Side-chain replacements in a minibinder against a RadC family protein

The binder covered a mostly helical surface of its target, a RadC family protein from Gammaproteobacteria. One target helix offered a strip of nonpolar side chains, bordered by charged and polar groups from a loop and a neighboring helix. The 86-residue minibinder laid its first two helices against this surface. All structures and binding effects described here were computed, and none was tested by experiment.

Target sequence: MHKQITSDKSAEFNSERELLDKAYLLIQSRFKQGEGFTEPSMVKEFVQGSYQQCSTEVAGLLLLDSQHRLIDNVEFEEGEELAASMVYREVLKVNAAAVIVSYFSPSKELNHSDKEHELSTLKSALNLIDVSLLDCMLVTDEVVSLAERGLL

Starting binder sequence: SLDEYVKNMAKIIKELAEVIKQLEAIAKQYPPGSEEKRKLLKEIKILKFLFSKMAKETKRDARKLKNKKLGRETIAFLNELEKELQ

The predicted pose of the binder on its target:
Amino acid sequence: MHKQITSDKSAEFNSERELLDKAYLLIQSRFKQGEGFTEPSMVKEFVQGSYQQCSTEVAGLLLLDSQHRLIDNVEFEEGEELAASMVYREVLKVNAAAVIVSYFSPSKELNHSDKEHELSTLKSALNLIDVSLLDCMLVTDEVVSLAERGLL
Amino acid sequence: SLDEYVKNMAKIIKELAEVIKQLEAIAKQYPPGSEEKRKLLKEIKILKFLFSKMAKETKRDARKLKNKKLGRETIAFLNELEKELQ
């Protein structure tokens, strides 16, 4: 099961959590227009906000257009693997030109070497349909960009 | 277009200001010194920083508009929203 963050359509009284979620959706919407994601720090800000309310392991997929604007953000629950077939489905659904992958772990160290083969395979698979894997963000108490470290 | 971008961002920033005000109202309901109040006020501080950054960036774009009336109106509007949240 994957969780898609959508805007709250209710204009009624909202819980604290719903208001916080709405605030971050509004903040994130600035990435859906303008120049898009032009540097890693913008992506780090986005994923840190996206996982602020999470208490379990989450994998995430940022779906981007050819100008690297955010089309959609899809999250996958604990225990779901980010398989190439699932990524293909989401990419084709919105006609994305690029993706950024993220992994959040609230209590575990994320090991980039364990992800290296899977990400290389995913990158090759996406290239077959002319989609770029731009980066992978490992999110714990800090955010690490694998592209910045030359590991992608 | 840049005109549409600036208009859309002003609407988003207005809605964000309204959400922040609602969160402030919730924070007032918590007992002074409670952990719940402390955590929410910390979140509100982060949201206000991001709000201010978005408003500053949008005012910068508004200054670039060929439509000078829209630019001036947008800047004045965002300045007023910033005052409301201080």
């Amino acid at each position: 099961m994957h969780k898609q963050i959508t805007s709250d359509k209710s204009a009624e009284f909202n819980s604290e959590r719903e208001l916080l979620d709405k605030a971050y959706l509004l903040i994130q919407s600035r990435f859906k227009q303008g120049e898009g994601f032009t540097e890693p720090s913008m992506v780090k800000e986005f994923v840190q906000g996206s996982y602020q309310q999470c208490s379990t392991e989450v994998a995430g997929l940022l779906l981007l257009d050819s100008q690297h604007r955010l089309i959609d953000n899809v999250e996958f629950e604990e225990g779901e693997e980010l398989a190439a077939s699932m990524v293909y489905r989401e990419v084709l659904k919105v006609n994305a030109a690029a993706v950024i992958v993220s992994y959040f772990s609230p209590s575990k160290e994320l090991n980039h070497s364990d992800k290296e083969h899977e990400l290389s395979t995913l990158k090759s698979a996406l290239n077959l349909i002319d989609v770029s894997l731009l980066d992978c963000m490992l999110v714990t108490d800090e955010v690490v960009s694998l592209a910045e470290r030359g590991l992608l | 277009s840049l005109d549409e971008y600036v208009k859309n961002m002003a609407k988003i920033i207005k809605e964000l200001a309204e959400v922040i005000k609602q969160l402030e109202a919730i924070a007032k309901q918590y007992p002074p010194g409670s952990e719940e109040k402390r955590k929410l006020l910390k979140e509100i501080k982060i949201l206000k920083f991001l709000f201010s950054k978005m408003a500053k960036e949008t005012k910068r774009d508004a200054r670039k508009l060929k439509n000078k009336k829209l630019g001036r109106e947008t800047i004045a509007f965002l300045n007023e929203l910033e005052k409301e949240l201080q």

1. The first mutant had tyrosine in place of Leu23 and lysine in place of Ile26. Both original residues touched target Glu16, and the leucine also met Leu19 and Leu20. There was reason to expect much weaker binding than with the starting design, which was retained. No reliable pose emerged. A bulky ring or a new charge may have disturbed the snug fit, but the two effects could not be separated.

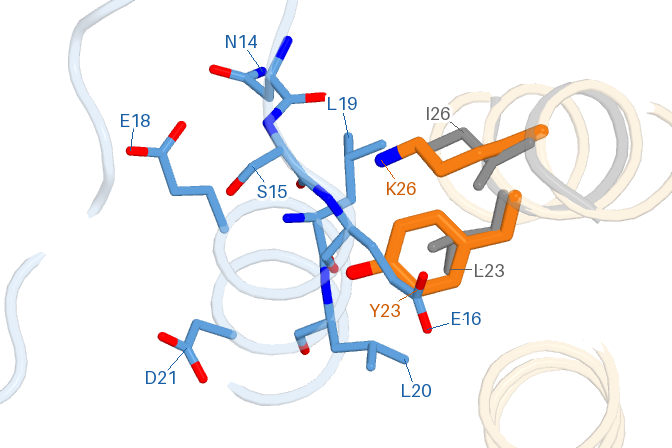
Tyr23 and Lys26 overlaid on the earlier pose near target Glu16, Leu19 and Leu20, with old side chains gray, new ones orange and target residues blue. Only one of the repeated predictions is pictured each time, with dashes for its possible hydrogen bonds; the description keeps to bonds found in a majority of the models.

2. Methionine was put in place of Gln22, which rested against target Leu19. The replacement was predicted to be neutral for affinity and was not kept. Methionine made the same contact, so extra nonpolar character apparently added little here.

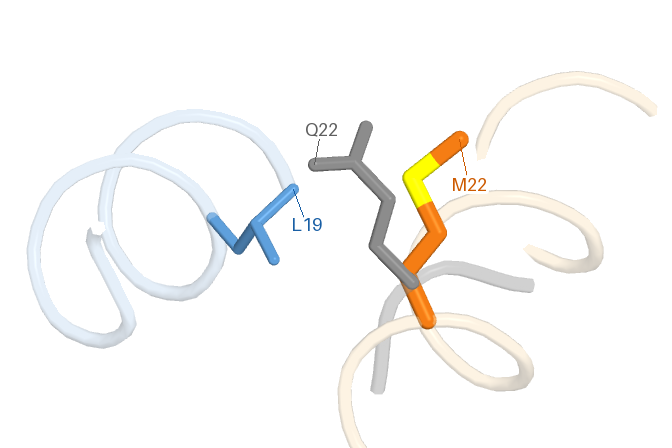
Methionine in place of Gln22, beside target Leu19.

3. This mutant carried tryptophan in place of Leu47, which touched target Ala23 and Tyr24, and histidine in place of Met54, which touched target Ile27 and Arg30. The model suggested far lower affinity, and the pair was dropped. The complex could not be modeled with confidence. Either ring may have fitted poorly where a more adaptable chain had been.

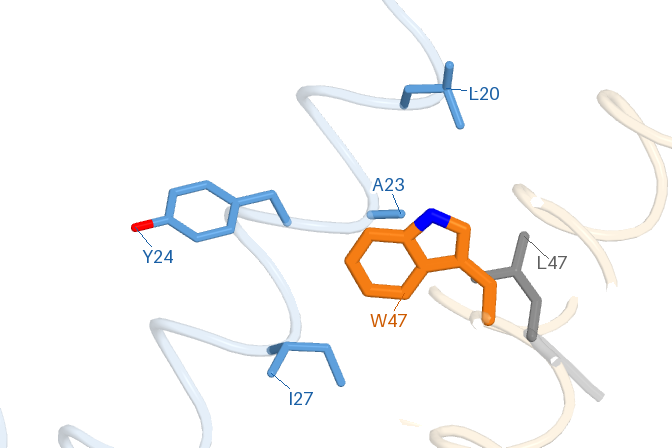
Tryptophan in place of Leu47, with target Leu20, Ala23, Tyr24 and Ile27.

4. Glutamine was introduced in place of Tyr5 and leucine in place of Met9. The tyrosine had lain against target Gln33 and Gly34, and the methionine against target Arg30. The mutant was judged a probably better binder and became the best design so far. Gln5 made no lasting contact, while Leu9 reached both Arg30 and Gln33. Binder Asn8 gained a hydrogen bond to Gln33, and binder Ile46 and Phe49 met target Gln48 and Ser41, respectively, although binder Lys53 lost its salt bridge to target Glu45. The binder seemed to have settled differently, and neither replacement alone could be credited.

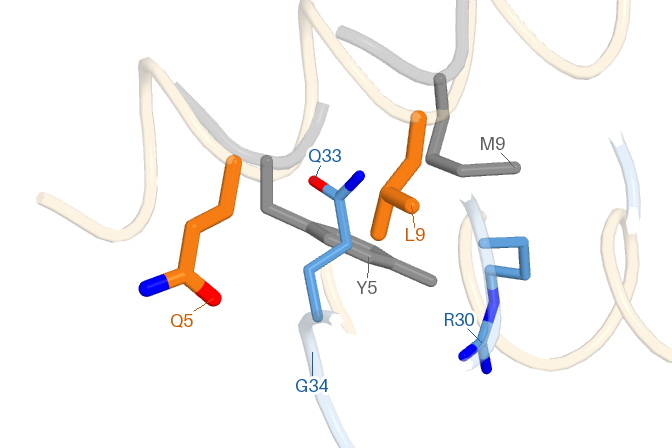
Gln5 and Leu9 of the binder, with target Arg30, Gln33 and Gly34.

5. Next came lysine in place of Leu47, the neighbor of target Ala23 and Tyr24, and tyrosine in place of Phe49, which touched target Ser41 and Glu45. This mutant was predicted to bind much less tightly than the best design so far and was set aside. Its position on the target was uncertain. Burying a charge against the nonpolar strip was a plausible cause, though the tyrosine may have contributed.

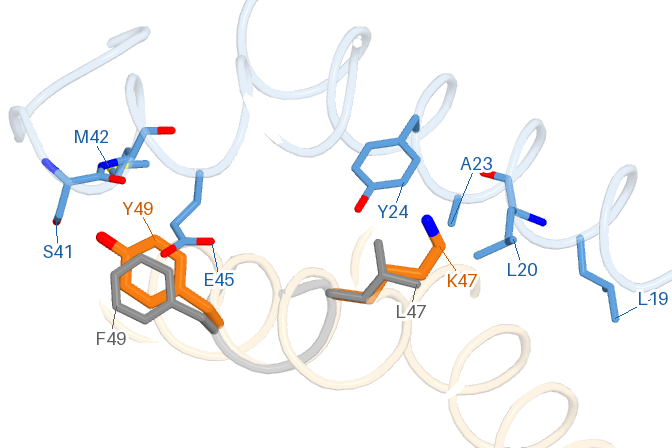
Lys47 and Tyr49 overlaid on the earlier pose, with target Ala23, Tyr24, Ser41 and Glu45.

6. Lysine was tried in place of Arg60, which formed a salt bridge with target Glu35. There was reason to expect neither stronger nor weaker binding, and arginine stayed. The lysine found no steady partner, suggesting that this outlying salt bridge was worth little.

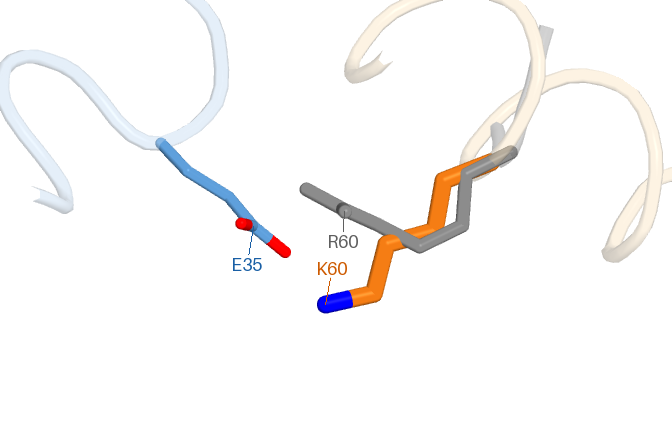
Lysine in place of Arg60, near target Glu35.

7. Glutamine was placed in the position of Met54, which lay along target Arg30. The replacement sharply reduced predicted affinity and was rejected. Gln54 still touched Arg30 and formed a hydrogen bond to the backbone of target Ile27, but the contacts gained by binder Asn8, Ile46 and Phe49 in mutant 4 disappeared. The new bond probably failed to repay the cost of removing an amide from water and shifting the interface.

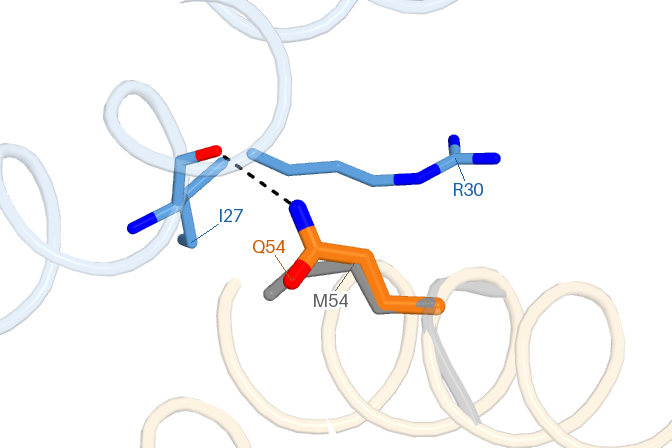
Glutamine in place of Met54, with target Ile27 and Arg30 and the old binder overlaid on the new pose.

8. This mutant had lysine in place of Phe49, whose ring touched target Ser41 and Glu45. The model suggested higher affinity than before, making this the best design so far. Lys49 lay against Glu45. Binder Lys53 left target Glu39 to form a salt bridge with Glu45 and a hydrogen bond with Ser41, while binder Asn8 lost its bond to target Gln33. A positive side chain probably suited this acidic patch better than an aromatic ring.

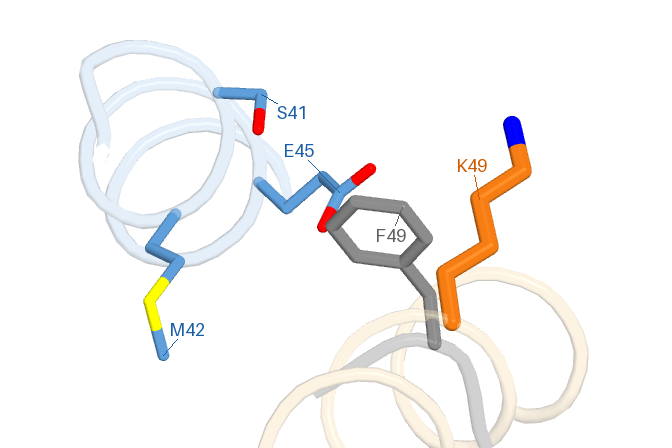
Lysine in place of Phe49, with target Ser41, Met42 and Glu45.

9. Threonine was put in place of Glu43, which touched target Leu20 and Gln52 and hydrogen-bonded to target Tyr24. The change was assessed as probably neutral for binding and was not adopted. Threonine kept only the Gln52 contact. Removing a partly buried charge may have offset the lost interactions.

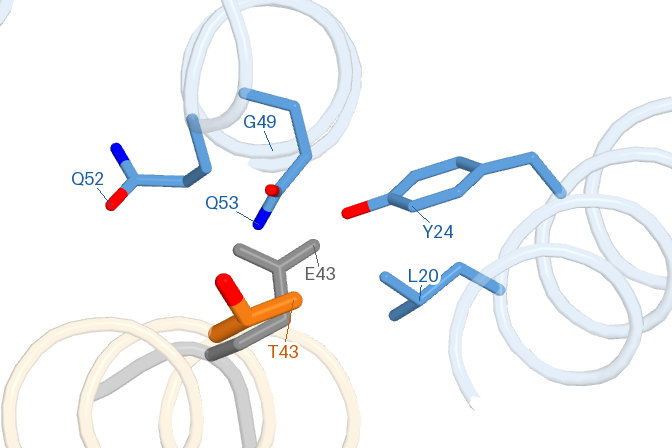
Threonine in place of Glu43, with target Leu20, Tyr24, Gly49 and Gln52.

10. Isoleucine in place of Leu9, next to target Arg30, was combined with lysine in place of Leu23, which touched target Glu16, Leu19 and Leu20. The mutant was expected to bind far less tightly than the best design so far and was discarded. No dependable binding arrangement was found. A charge between the target's leucines seemed the likelier cause, but position 23 was never changed alone.

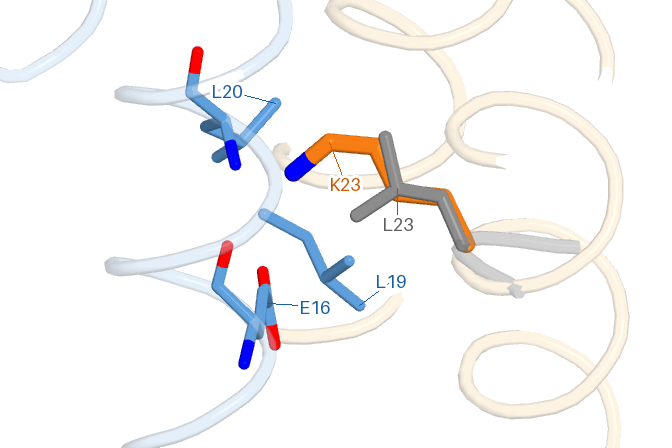
Lysine in place of Leu23, overlaid on the earlier pose near target Glu16, Leu19 and Leu20.

11. This mutant had glutamine in place of Ile12, which touched target Leu26, and glutamate in place of Lys49, which touched target Glu45. There was reason to expect weaker binding, so neither was kept. Gln12 exchanged its nonpolar contact for hydrogen bonds to target Ser29 and Gln33. Glu49 brought a negative charge close to Glu45, and binder Glu43 and Lys53 lost their bonds to target Tyr24 and Ser41, respectively. Repulsion was a reasonable explanation, although the glutamine may have shared responsibility.

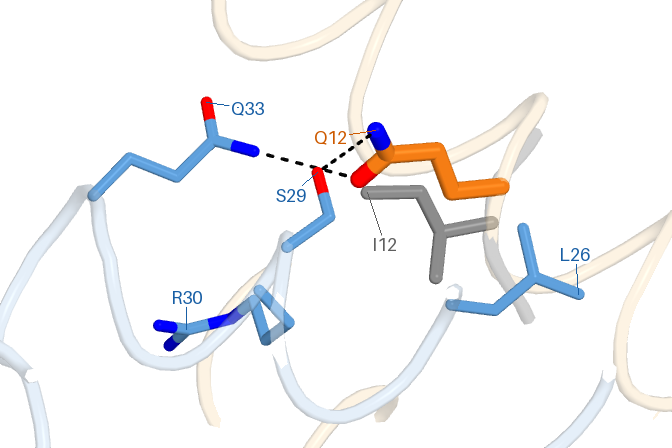
Glutamine in place of Ile12, with target Leu26, Ser29, Arg30 and Gln33.

12. Histidine was introduced in place of Ile46, which nestled against target Glu45, Gln48 and Gly49. The replacement lowered computed affinity and was abandoned. Histidine met target Tyr24 instead, binder Lys49 parted from Glu45, and binder Lys53 came near the like charge of target Arg30. The flat, polar ring apparently could not fill the isoleucine's seat.

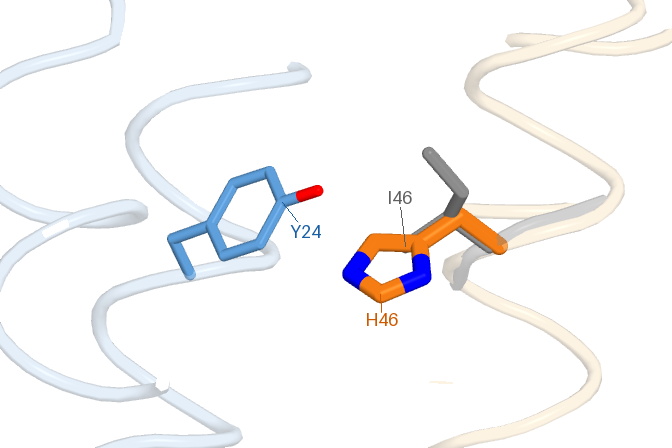
Histidine in place of Ile46, near target Tyr24, with the old binder overlaid on the new pose.

13. Glycine was tried in place of Glu15, which leaned on target Leu26. The model suggested that affinity stayed about where it was, and glutamate was retained. Glycine only grazed Leu26, so the original contact probably contributed little.

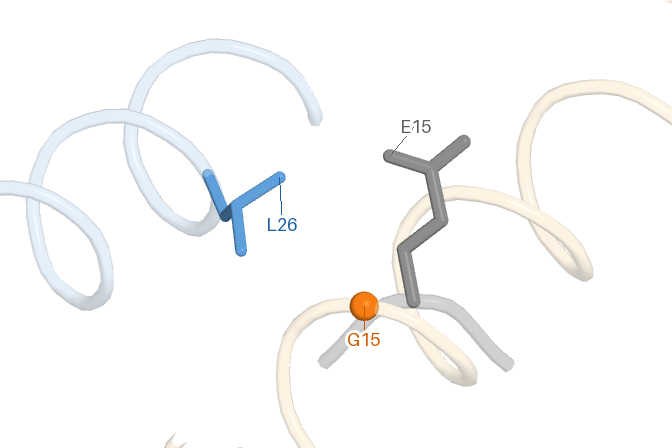
Glycine in place of Glu15, beside target Leu26.

14. Glutamate was put in place of Ile46, again altering the contact with target Glu45, Gln48 and Gly49. The mutant was judged a probably worse binder and was not carried forward. Glu46 merely brushed target Tyr24 and Gln52, binder Glu43 lost its hold on both, and binder Lys49 left Glu45. As with histidine, a polar group seemed a poor substitute for compact nonpolar packing.

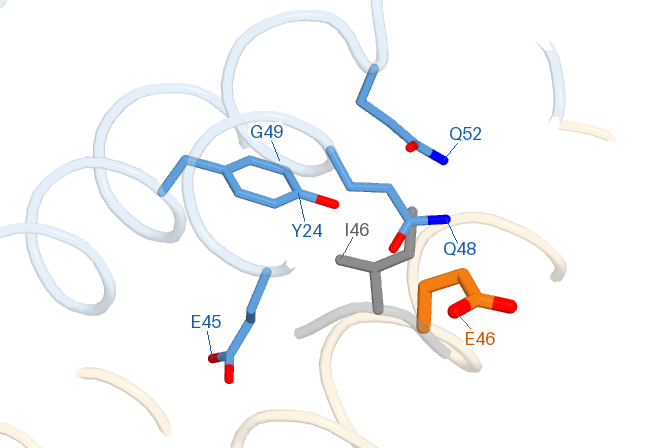
Glutamate in place of Ile46, with target Tyr24, Glu45, Gln48, Gly49 and Gln52.

15. This mutant had glutamine in place of Glu43, the hydrogen-bond partner of target Tyr24 and neighbor of target Leu20 and Gln52. It was predicted to bind more tightly than the best design so far, which it succeeded. Gln43 preserved those interactions, fitted against Tyr24 and target Gly49, and added a hydrogen bond to the Gly49 backbone. An amide can donate to a backbone carbonyl, which a carboxylate cannot. Glutamine thus probably shed the charge, as threonine had, without giving up reach.

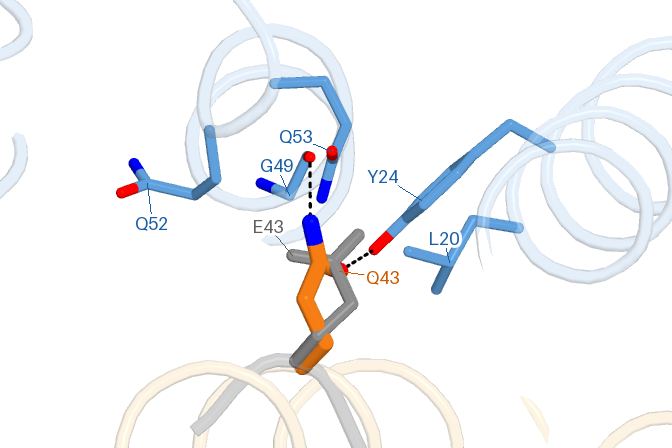
Glutamine in place of Glu43, with target Leu20, Tyr24, Gly49 and Gln52.

16. Leucine was tried in place of Ile12, which touched target Leu26 and Ser29. There was reason to expect essentially unchanged binding, and isoleucine stayed. Leucine kept only the Ser29 contact, suggesting some tolerance for shape here.

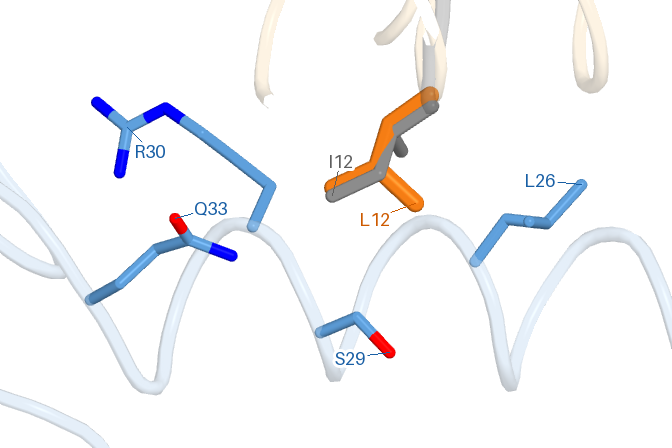
Leucine in place of Ile12, with target Leu26, Ser29, Arg30 and Gln33.

The best design overall was mutant 15, with glutamine in place of Tyr5, leucine in place of Met9, glutamine in place of Glu43 and lysine in place of Phe49. Its interface was modeled with confidence, and it was predicted to bind far better than the starting design.

Final binder sequence: SLDEQVKNLAKIIKELAEVIKQLEAIAKQYPPGSEEKRKLLKQIKILKKLFSKMAKETKRDARKLKNKKLGRETIAFLNELEKELQ

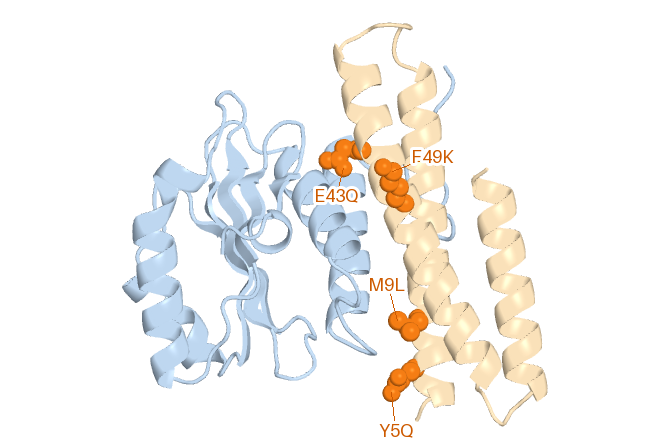
The final complex, with the target pale blue, the binder pale orange and side chains that differ from the start as orange spheres.

The predictions favored a nonpolar core in which binder Leu16, Val19, Leu23, Leu47 and Leu50 covered target Leu19, Leu20, Ala23, Tyr24 and Ile27. Rings or charges at binder positions 23 and 47 appeared best avoided, although that evidence came only from paired replacements. Single replacements supported isoleucine over histidine or glutamate at position 46, and methionine over glutamine at position 54.

Around this core, the predictions favored a long, neutral amide at binder position 43, linking target Tyr24 and Gly49, and lysines at positions 49 and 53, facing target Glu45, where an added negative charge appeared unwelcome. Gln5 and Leu9 were favored as a pair, while binder positions 12, 15, 22 and 60 tolerated the single changes tried. New hydrogen bonds were expected to help when they preserved the surrounding packing, and not when they displaced it.